# Designing a minibinder against SH3 domain-binding glutamic acid-rich-like protein 3

The target is SH3 domain-binding glutamic acid-rich-like protein 3.

Target sequence: MSGLRVYSTSVTGSREIKSQQSEVTRILDGKRIQYQLVDISQDNALRDEMRTLAGNPKATPPQIVNGDHYCGDYELFVEAVEQNTLQEFLKLA

Starting binder sequence: MSPAEVFQMFANRIRNGEVDDLGWKLSEALHDARISPVDSAEVVKNLTILFKNYMESQIRYGGASPKEARELIDTYLDLVDLYDDVLKLLQ

In silico complex, binder last:
């Protein structure tokens, strides 16, 4: 069972962030990759966790992690899809 | 911060033309201040109205370039989207 999580927010005030979050989940769903969606709008601790894992105090969703490993942000996710390296990016054995 | 203090802070930002990423920054401020969904809806609604008036003024009388006008419209649409998000929390 993978520890894959996608940090997101249901309250944004940014249609760009919403679009990026939707694209990540749509691609994962389409490839039938299981993940947990973590909604940072529910708890400040979750946003702090996301930013700590990303190593960026200004990080915004979406952010992708697997267990304790930081996979990347939207830009790196899309790059991995384009280069057909998504399994390596997500640390899926 | 209280709902009134958040409103005043962002009203001042709009008045000063400090409107970049306004929707996202407002969502963060409401979340950080732990403002209830009911109060957040009121704050977002009133700031959206205030921003709409600012945007129309800039486009009509303020000399906004086509690019600046598009950016203002995008910011307005983000605020409307934030209001919708907050309304969904009233469940």
């Amino acid at each position: 069972m993978s520890g894959l999580r996608v940090y997101s927010t249901s309250v944004t005030g940014s249609r760009e962030i919403k679009s990026q979050q939707s694209e990540v989940t749509r691609i994962l769903d389409g490839k039938r990759i299981q993940y947990q969606l973590v909604d940072i709008s529910q708890d400040n601790a979750l946003r702090d966790e996301m930013r700590t894992l990303a190593g960026n105090p200004k990080a915004t969703p979406p952010q992708i992690v697997n267990g304790d490993h930081y996979c990347g942000d939207y830009e790196l996710f899309v790059e991995a899809v384009e280069q057909n390296t998504l399994q390596e990016f997500l640390k899926l054995a | 911060m209280s709902p009134a203090e958040v409103f005043q802070m962002f009203a001042n930002r709009i008045r000063n033309g400090e409107v970049d990423d306004l929707g996202w920054k407002l969502s963060e401020a409401l979340h950080d201040a732990r403002i209830s969904p009911v109060d957040s809806a009121e704050v977002v609604k009133n700031l959206t109205i205030l921003f709409k008036n600012y945007m129309e003024s800039q486009i009509r009388y303020g000399g906004a370039s086509p690019k600046e006008a598009r950016e203002l419209i995008d910011t307005y649409l983000d605020l409307v989207d934030l209001y919708d998000d907050v309304l969904k929390l009233l469940q």

All structures and binding outcomes here are computed predictions, not assay results.

## 1. Candidate R34K

The binder's loop residue R34 only grazes target N44. With R34K, predicted binding is essentially unchanged. Lysine keeps both the charge and the marginal contact, so the interface probably registers little difference. The starting design remains the parent sequence.

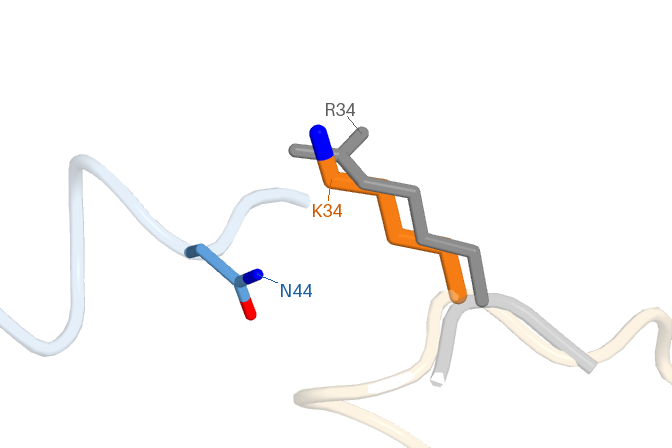
R34K beside target N44, with the old side chain gray, the new one orange and target residues blue. Here and below, any dashes link polar atoms that lie close in one sampled model; a bond that most other predictions lack is treated as absent in the text.

## 2. Candidate G23D

G23, in binder helix 2, lightly touches target T12 and G13. G23D is expected to be a far weaker binder. No reliable bound arrangement emerges, possibly because a charged side chain cannot fit so close to the target loop.

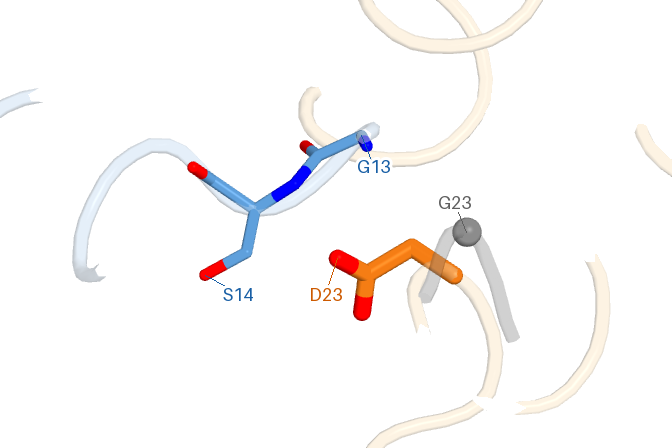
G23D with target G13 and S14.

## 3. Candidate W24K

W24, in helix 2, rests against target T12, I17, T60 and P61, and its backbone hydrogen-bonds to that of G13. W24K leaves predicted affinity about level and is not kept. Lysine retains the backbone bond and the T60 contact, suggesting that the large ring matters less than its footprint implies.

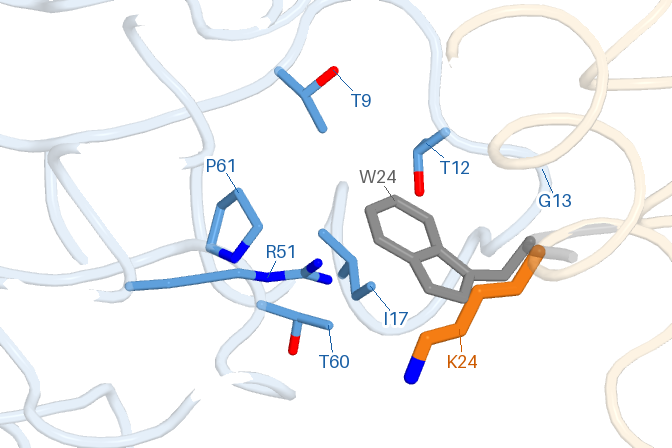
W24K with target T12, G13, I17, T60 and P61.

## 4. Candidate D74N/L77K/D81E

All three positions lie in helix 4 and meet target R15. D74 forms a salt bridge and a backbone hydrogen bond with it, while L77 and D81 lean against it. D81 also pairs with target K18.

Predicted affinity falls. E81 preserves the aspartate's contacts, but N74 offers only a hydrogen bond, and K77 brings positive charge near R15. Poorer charge matching is a plausible cause, although no mutation is isolated.

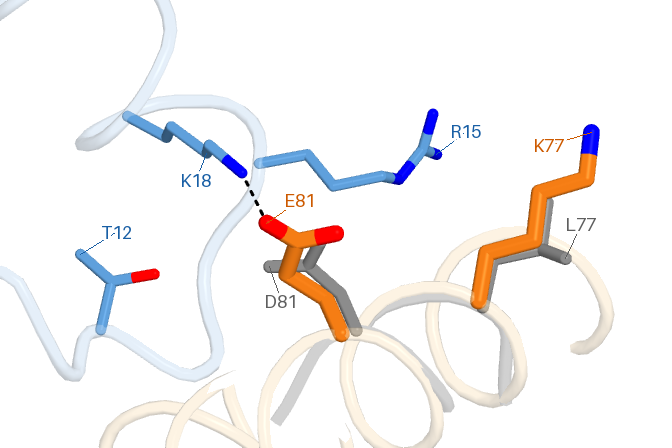
D81E and L77K with target T12, R15 and K18.

## 5. Candidate H31M

H31, in helix 2, contacts target S41 and N44 and hydrogen-bonds to both. H31M is a better predicted binder and becomes the parent sequence. Methionine gives up the bond to S41 but lies along S41, N44 and R47, with a backbone hydrogen bond to N44. Its flexible, nonpolar chain may fit this surface more closely than a rigid ring.

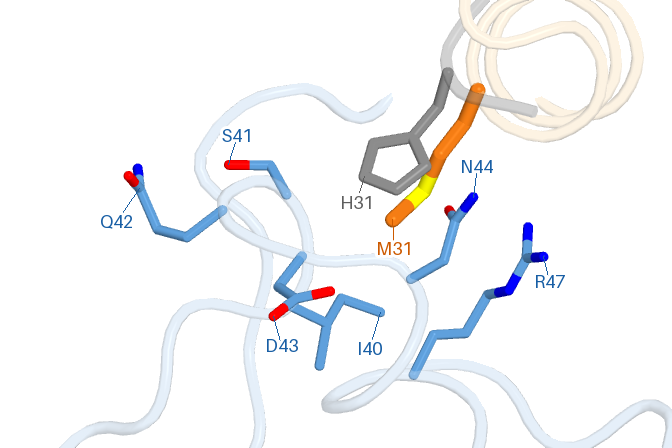
H31M with target S41, N44 and R47.

## 6. Candidate E28T

In the parent sequence, E28 of helix 2 forms a salt bridge with target R51. Predicted binding is about the same with E28T, which is not adopted. Threonine merely brushes target R47, and binder M31 loses its R47 contact. The bridge may be worth little because water competes for both charges.

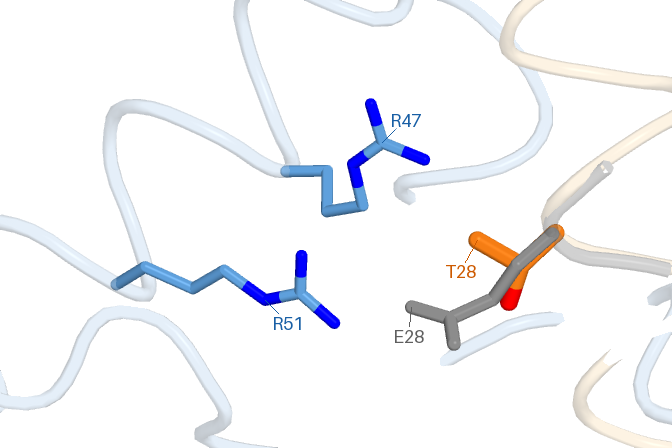
E28T with target R47 and R51.

## 7. Candidate W24V/D32Y/D74Y

Binder W24 covers the target patch around I17 and P61, while D32 in helix 2 and D74 in helix 4 pair with target R47 and R15, respectively. The combination is expected to reduce affinity.

V24 only skims the patch, and Y74 finds no stable partner. Y32 contacts target N44 and R47 and hydrogen-bonds to D48, but binder M31 shifts its packing from N44 and R47 to V11. Lost packing and lost charge pairing could both contribute.

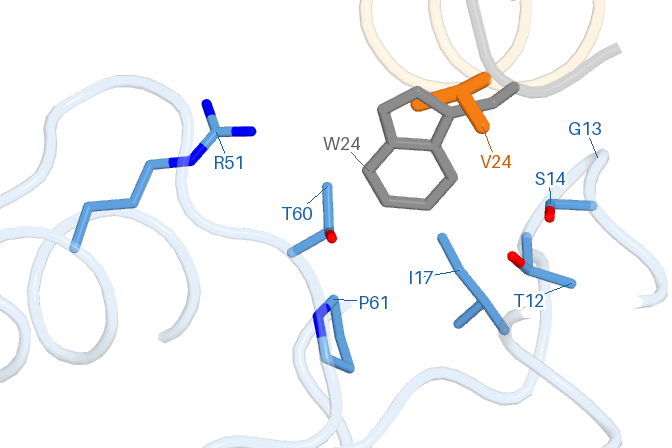
W24V with target T12, G13, S14, I17 and T60.

## 8. Candidate L77V/D85Y/V86L

Along helix 4, L77 contacts target R15 and V86 grazes V11. D85 touches V11, hydrogen-bonds to the T12 backbone and pairs with K18. Predicted affinity falls sharply.

V77 still meets R15, L86 has no lasting contact, and Y85 lies on S10 and V11 without the aspartate's polar bonds. Binder M31 also loses N44 and R47. Added bulk may displace the binder, but the mutations' effects cannot be separated.

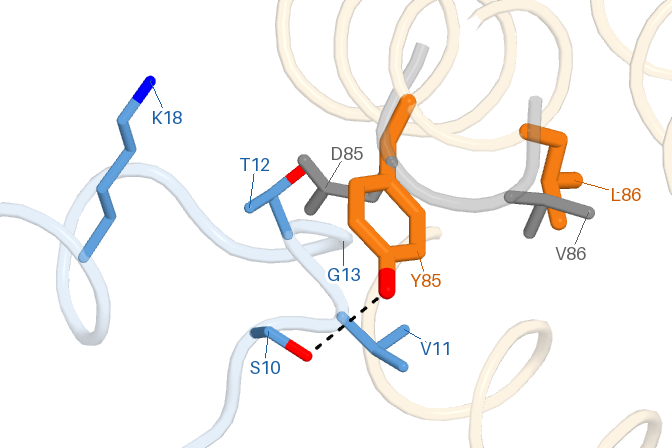
D85Y and V86L with target S10, V11, T12 and K18.

## 9. Candidate D85I

This mutation alone replaces the binder aspartate that meets target V11, T12 and K18. The result is a poorer predicted binder. Isoleucine keeps only V11, while binder L89 loses V11 and M31 loses its hydrogen bond to N44. A bulky, nonpolar group seems ill suited to this partly polar site.

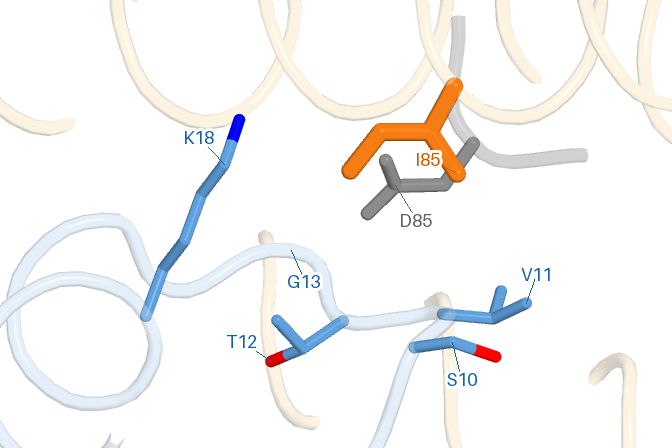
D85I with target V11, T12 and K18.

## 10. Candidate V86P

Binder V86 makes only a glancing contact with target V11. With V86P, predicted binding is reduced. Proline has no steady target contact, and binder K88 now approaches the similarly charged target K18. Lacking a backbone NH, proline probably distorts this end of helix 4.

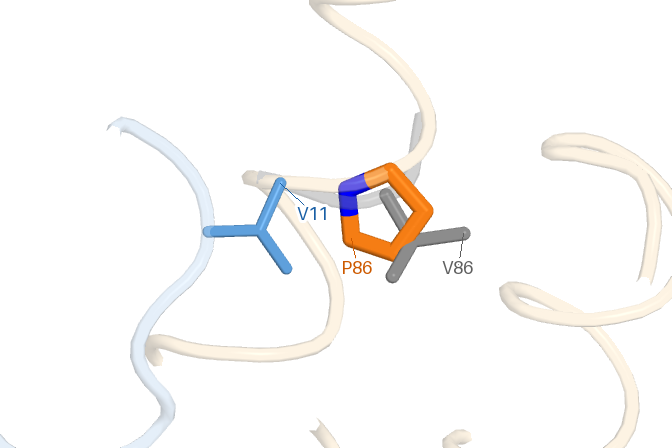
V86P near target V11.

## 11. Candidate L82I

L82, in helix 4, sits against target G13. L82I is expected to be a much weaker binder. The G13 contact survives, but binder D74 loses its backbone hydrogen bond to R15, and D81 stops packing against that arginine. Isoleucine branches nearer the backbone and may nudge the helix, though the contacts hardly explain so large an effect.

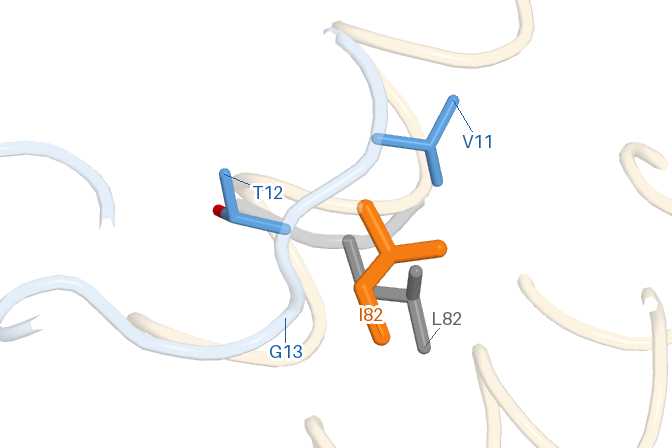
L82I with target V11, T12 and G13.

## 12. Candidate D74E

Binder D74 holds target R15 through a salt bridge and a backbone hydrogen bond. D74E leaves predicted binding effectively unchanged, so the parent sequence stays. Both interactions persist, suggesting that the site accepts either length of acidic side chain.

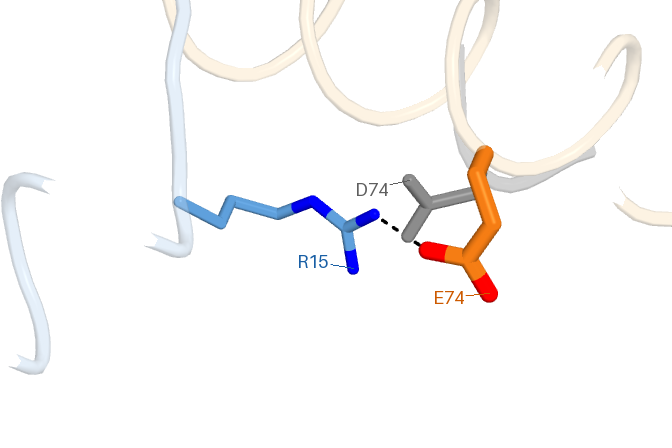
D74E with target R15.

## 13. Candidate M31L/R34E/D81Y

Binder M31 spans target S41, N44 and R47, R34 brushes N44, and D81 touches R15 and pairs with K18. Together, these mutations are expected to reduce affinity greatly.

L31 loses S41 and the hydrogen bond to N44, while E34 stays marginal. Y81 keeps R15 but cannot form the K18 salt bridge, and binder D74 loses its backbone bond to R15. Weakening both helices' contacts at once may account for the drop.

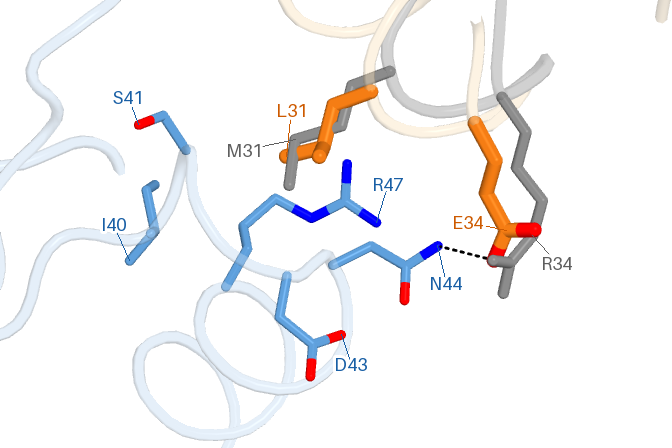
M31L and R34E with target S41, N44 and R47.

## 14. Candidate S27F/D78N/D85S

S27, in helix 2, hydrogen-bonds to the backbone of target T12. In helix 4, D78 touches G13 and S14, binds the R15 backbone and pairs with its charge, while D85 meets V11, T12 and K18. Predicted binding is improved, and this candidate becomes the parent sequence.

F27 lies against target V11 and S41, and binder W24 extends its contacts to T9 and S14. N78 keeps the aspartate's packing and backbone bond, replacing the salt bridge with a hydrogen bond. S85 retains only V11. New aromatic packing may outweigh the lost bridges, and a small polar serine may fit where isoleucine does not, but no single mutation can be credited.

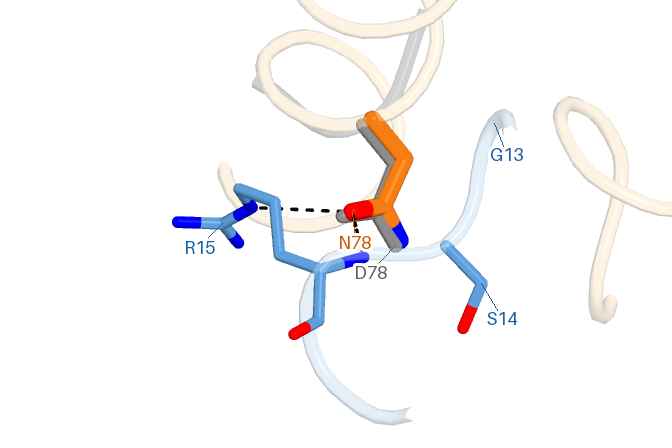
D78N with target G13, S14 and R15.

## 15. Candidate M31F/R34K/L89A

Binder M31 now contacts target S41 and N44, R34 grazes N44, and L89 in helix 4 rests on V11. This candidate is a poorer predicted binder.

F31 reaches S41, D43, N44 and R47 but lacks the hydrogen bond to N44. K34 remains peripheral, and A89 loses V11. Since R34K alone is neutral in the starting design, the other mutations are likelier causes.

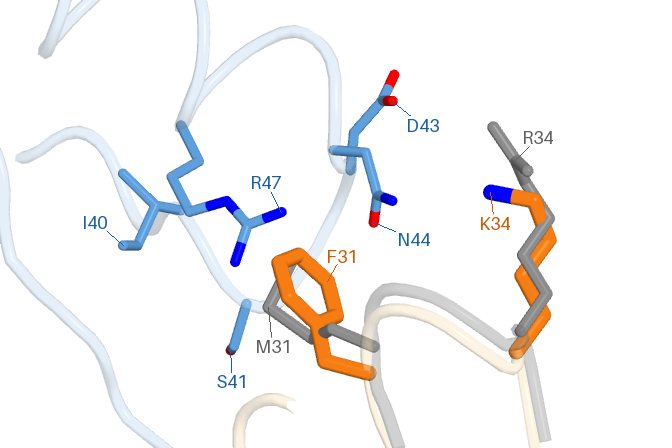
M31F and R34K with target S41, D43, N44 and R47.

## 16. Candidate G23S/D74W/D81W

Binder G23 lies beside target T12 and G13, and D74 pairs with R15. D81 touches R15, pairs with K18 and now hydrogen-bonds to T12. Predicted affinity falls steeply.

The complex cannot be modelled reliably, so the new contacts are unknown. Crowding at position 23 would be consistent with G23D, but replacing the acids with bulky tryptophans could also be responsible.

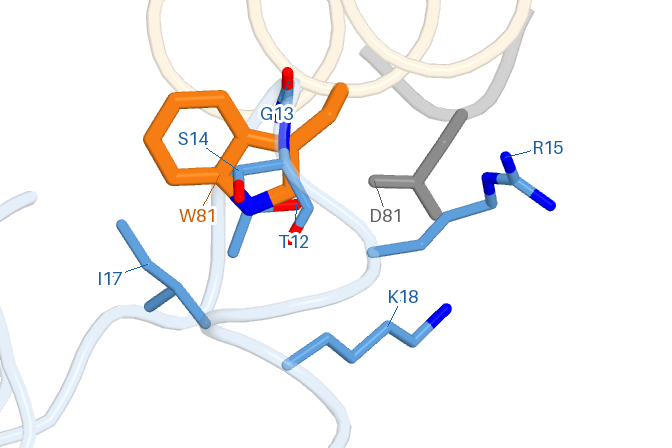
D81W laid onto the earlier design's pose, with target T12, R15 and K18.

## What this target wants from a binder

The best design is candidate 14, which carries S27F/H31M/D78N/D85S. It is expected to be a far stronger binder than the starting design, and its interface is modelled with confidence.

Final binder sequence: MSPAEVFQMFANRIRNGEVDDLGWKLFEALMDARISPVDSAEVVKNLTILFKNYMESQIRYGGASPKEARELIDTYLNLVDLYDSVLKLLQ

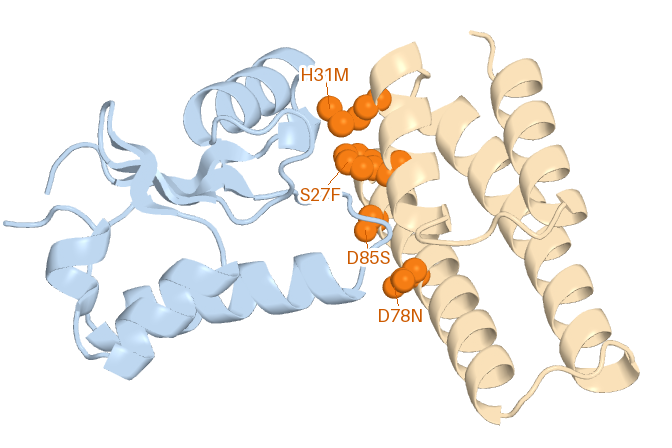
The final complex, with the target pale blue, the binder pale orange and side chains that differ from the start as orange spheres.

On binder helix 2, the predictions favor methionine at 31 against target S41 and N44, the only mutation to help on its own. The best design also places F27 on target V11 and S41, and W24 across the patch around I17 and P61. E28 and D32 face the target's arginines, although positions 24 and 28 each tolerate a substitution with little predicted cost.

On helix 4, the predictions favor acids at 74 and 81 facing target R15 and K18, and leucine at 82 against G13. Neutral, polar N78 and S85 work in combination with F27, so not every salt bridge needs preserving. L77 and L89 add nonpolar contact with target R15 and V11, respectively.

The predictions argue against replacing binder G23, or placing isoleucine at 82, bulky nonpolar groups at 85 or proline at 86. Less certainly, because these mutations appear only in combinations, they also disfavor positive charge near target R15 and aromatic rings in place of the acids at 74 and 81.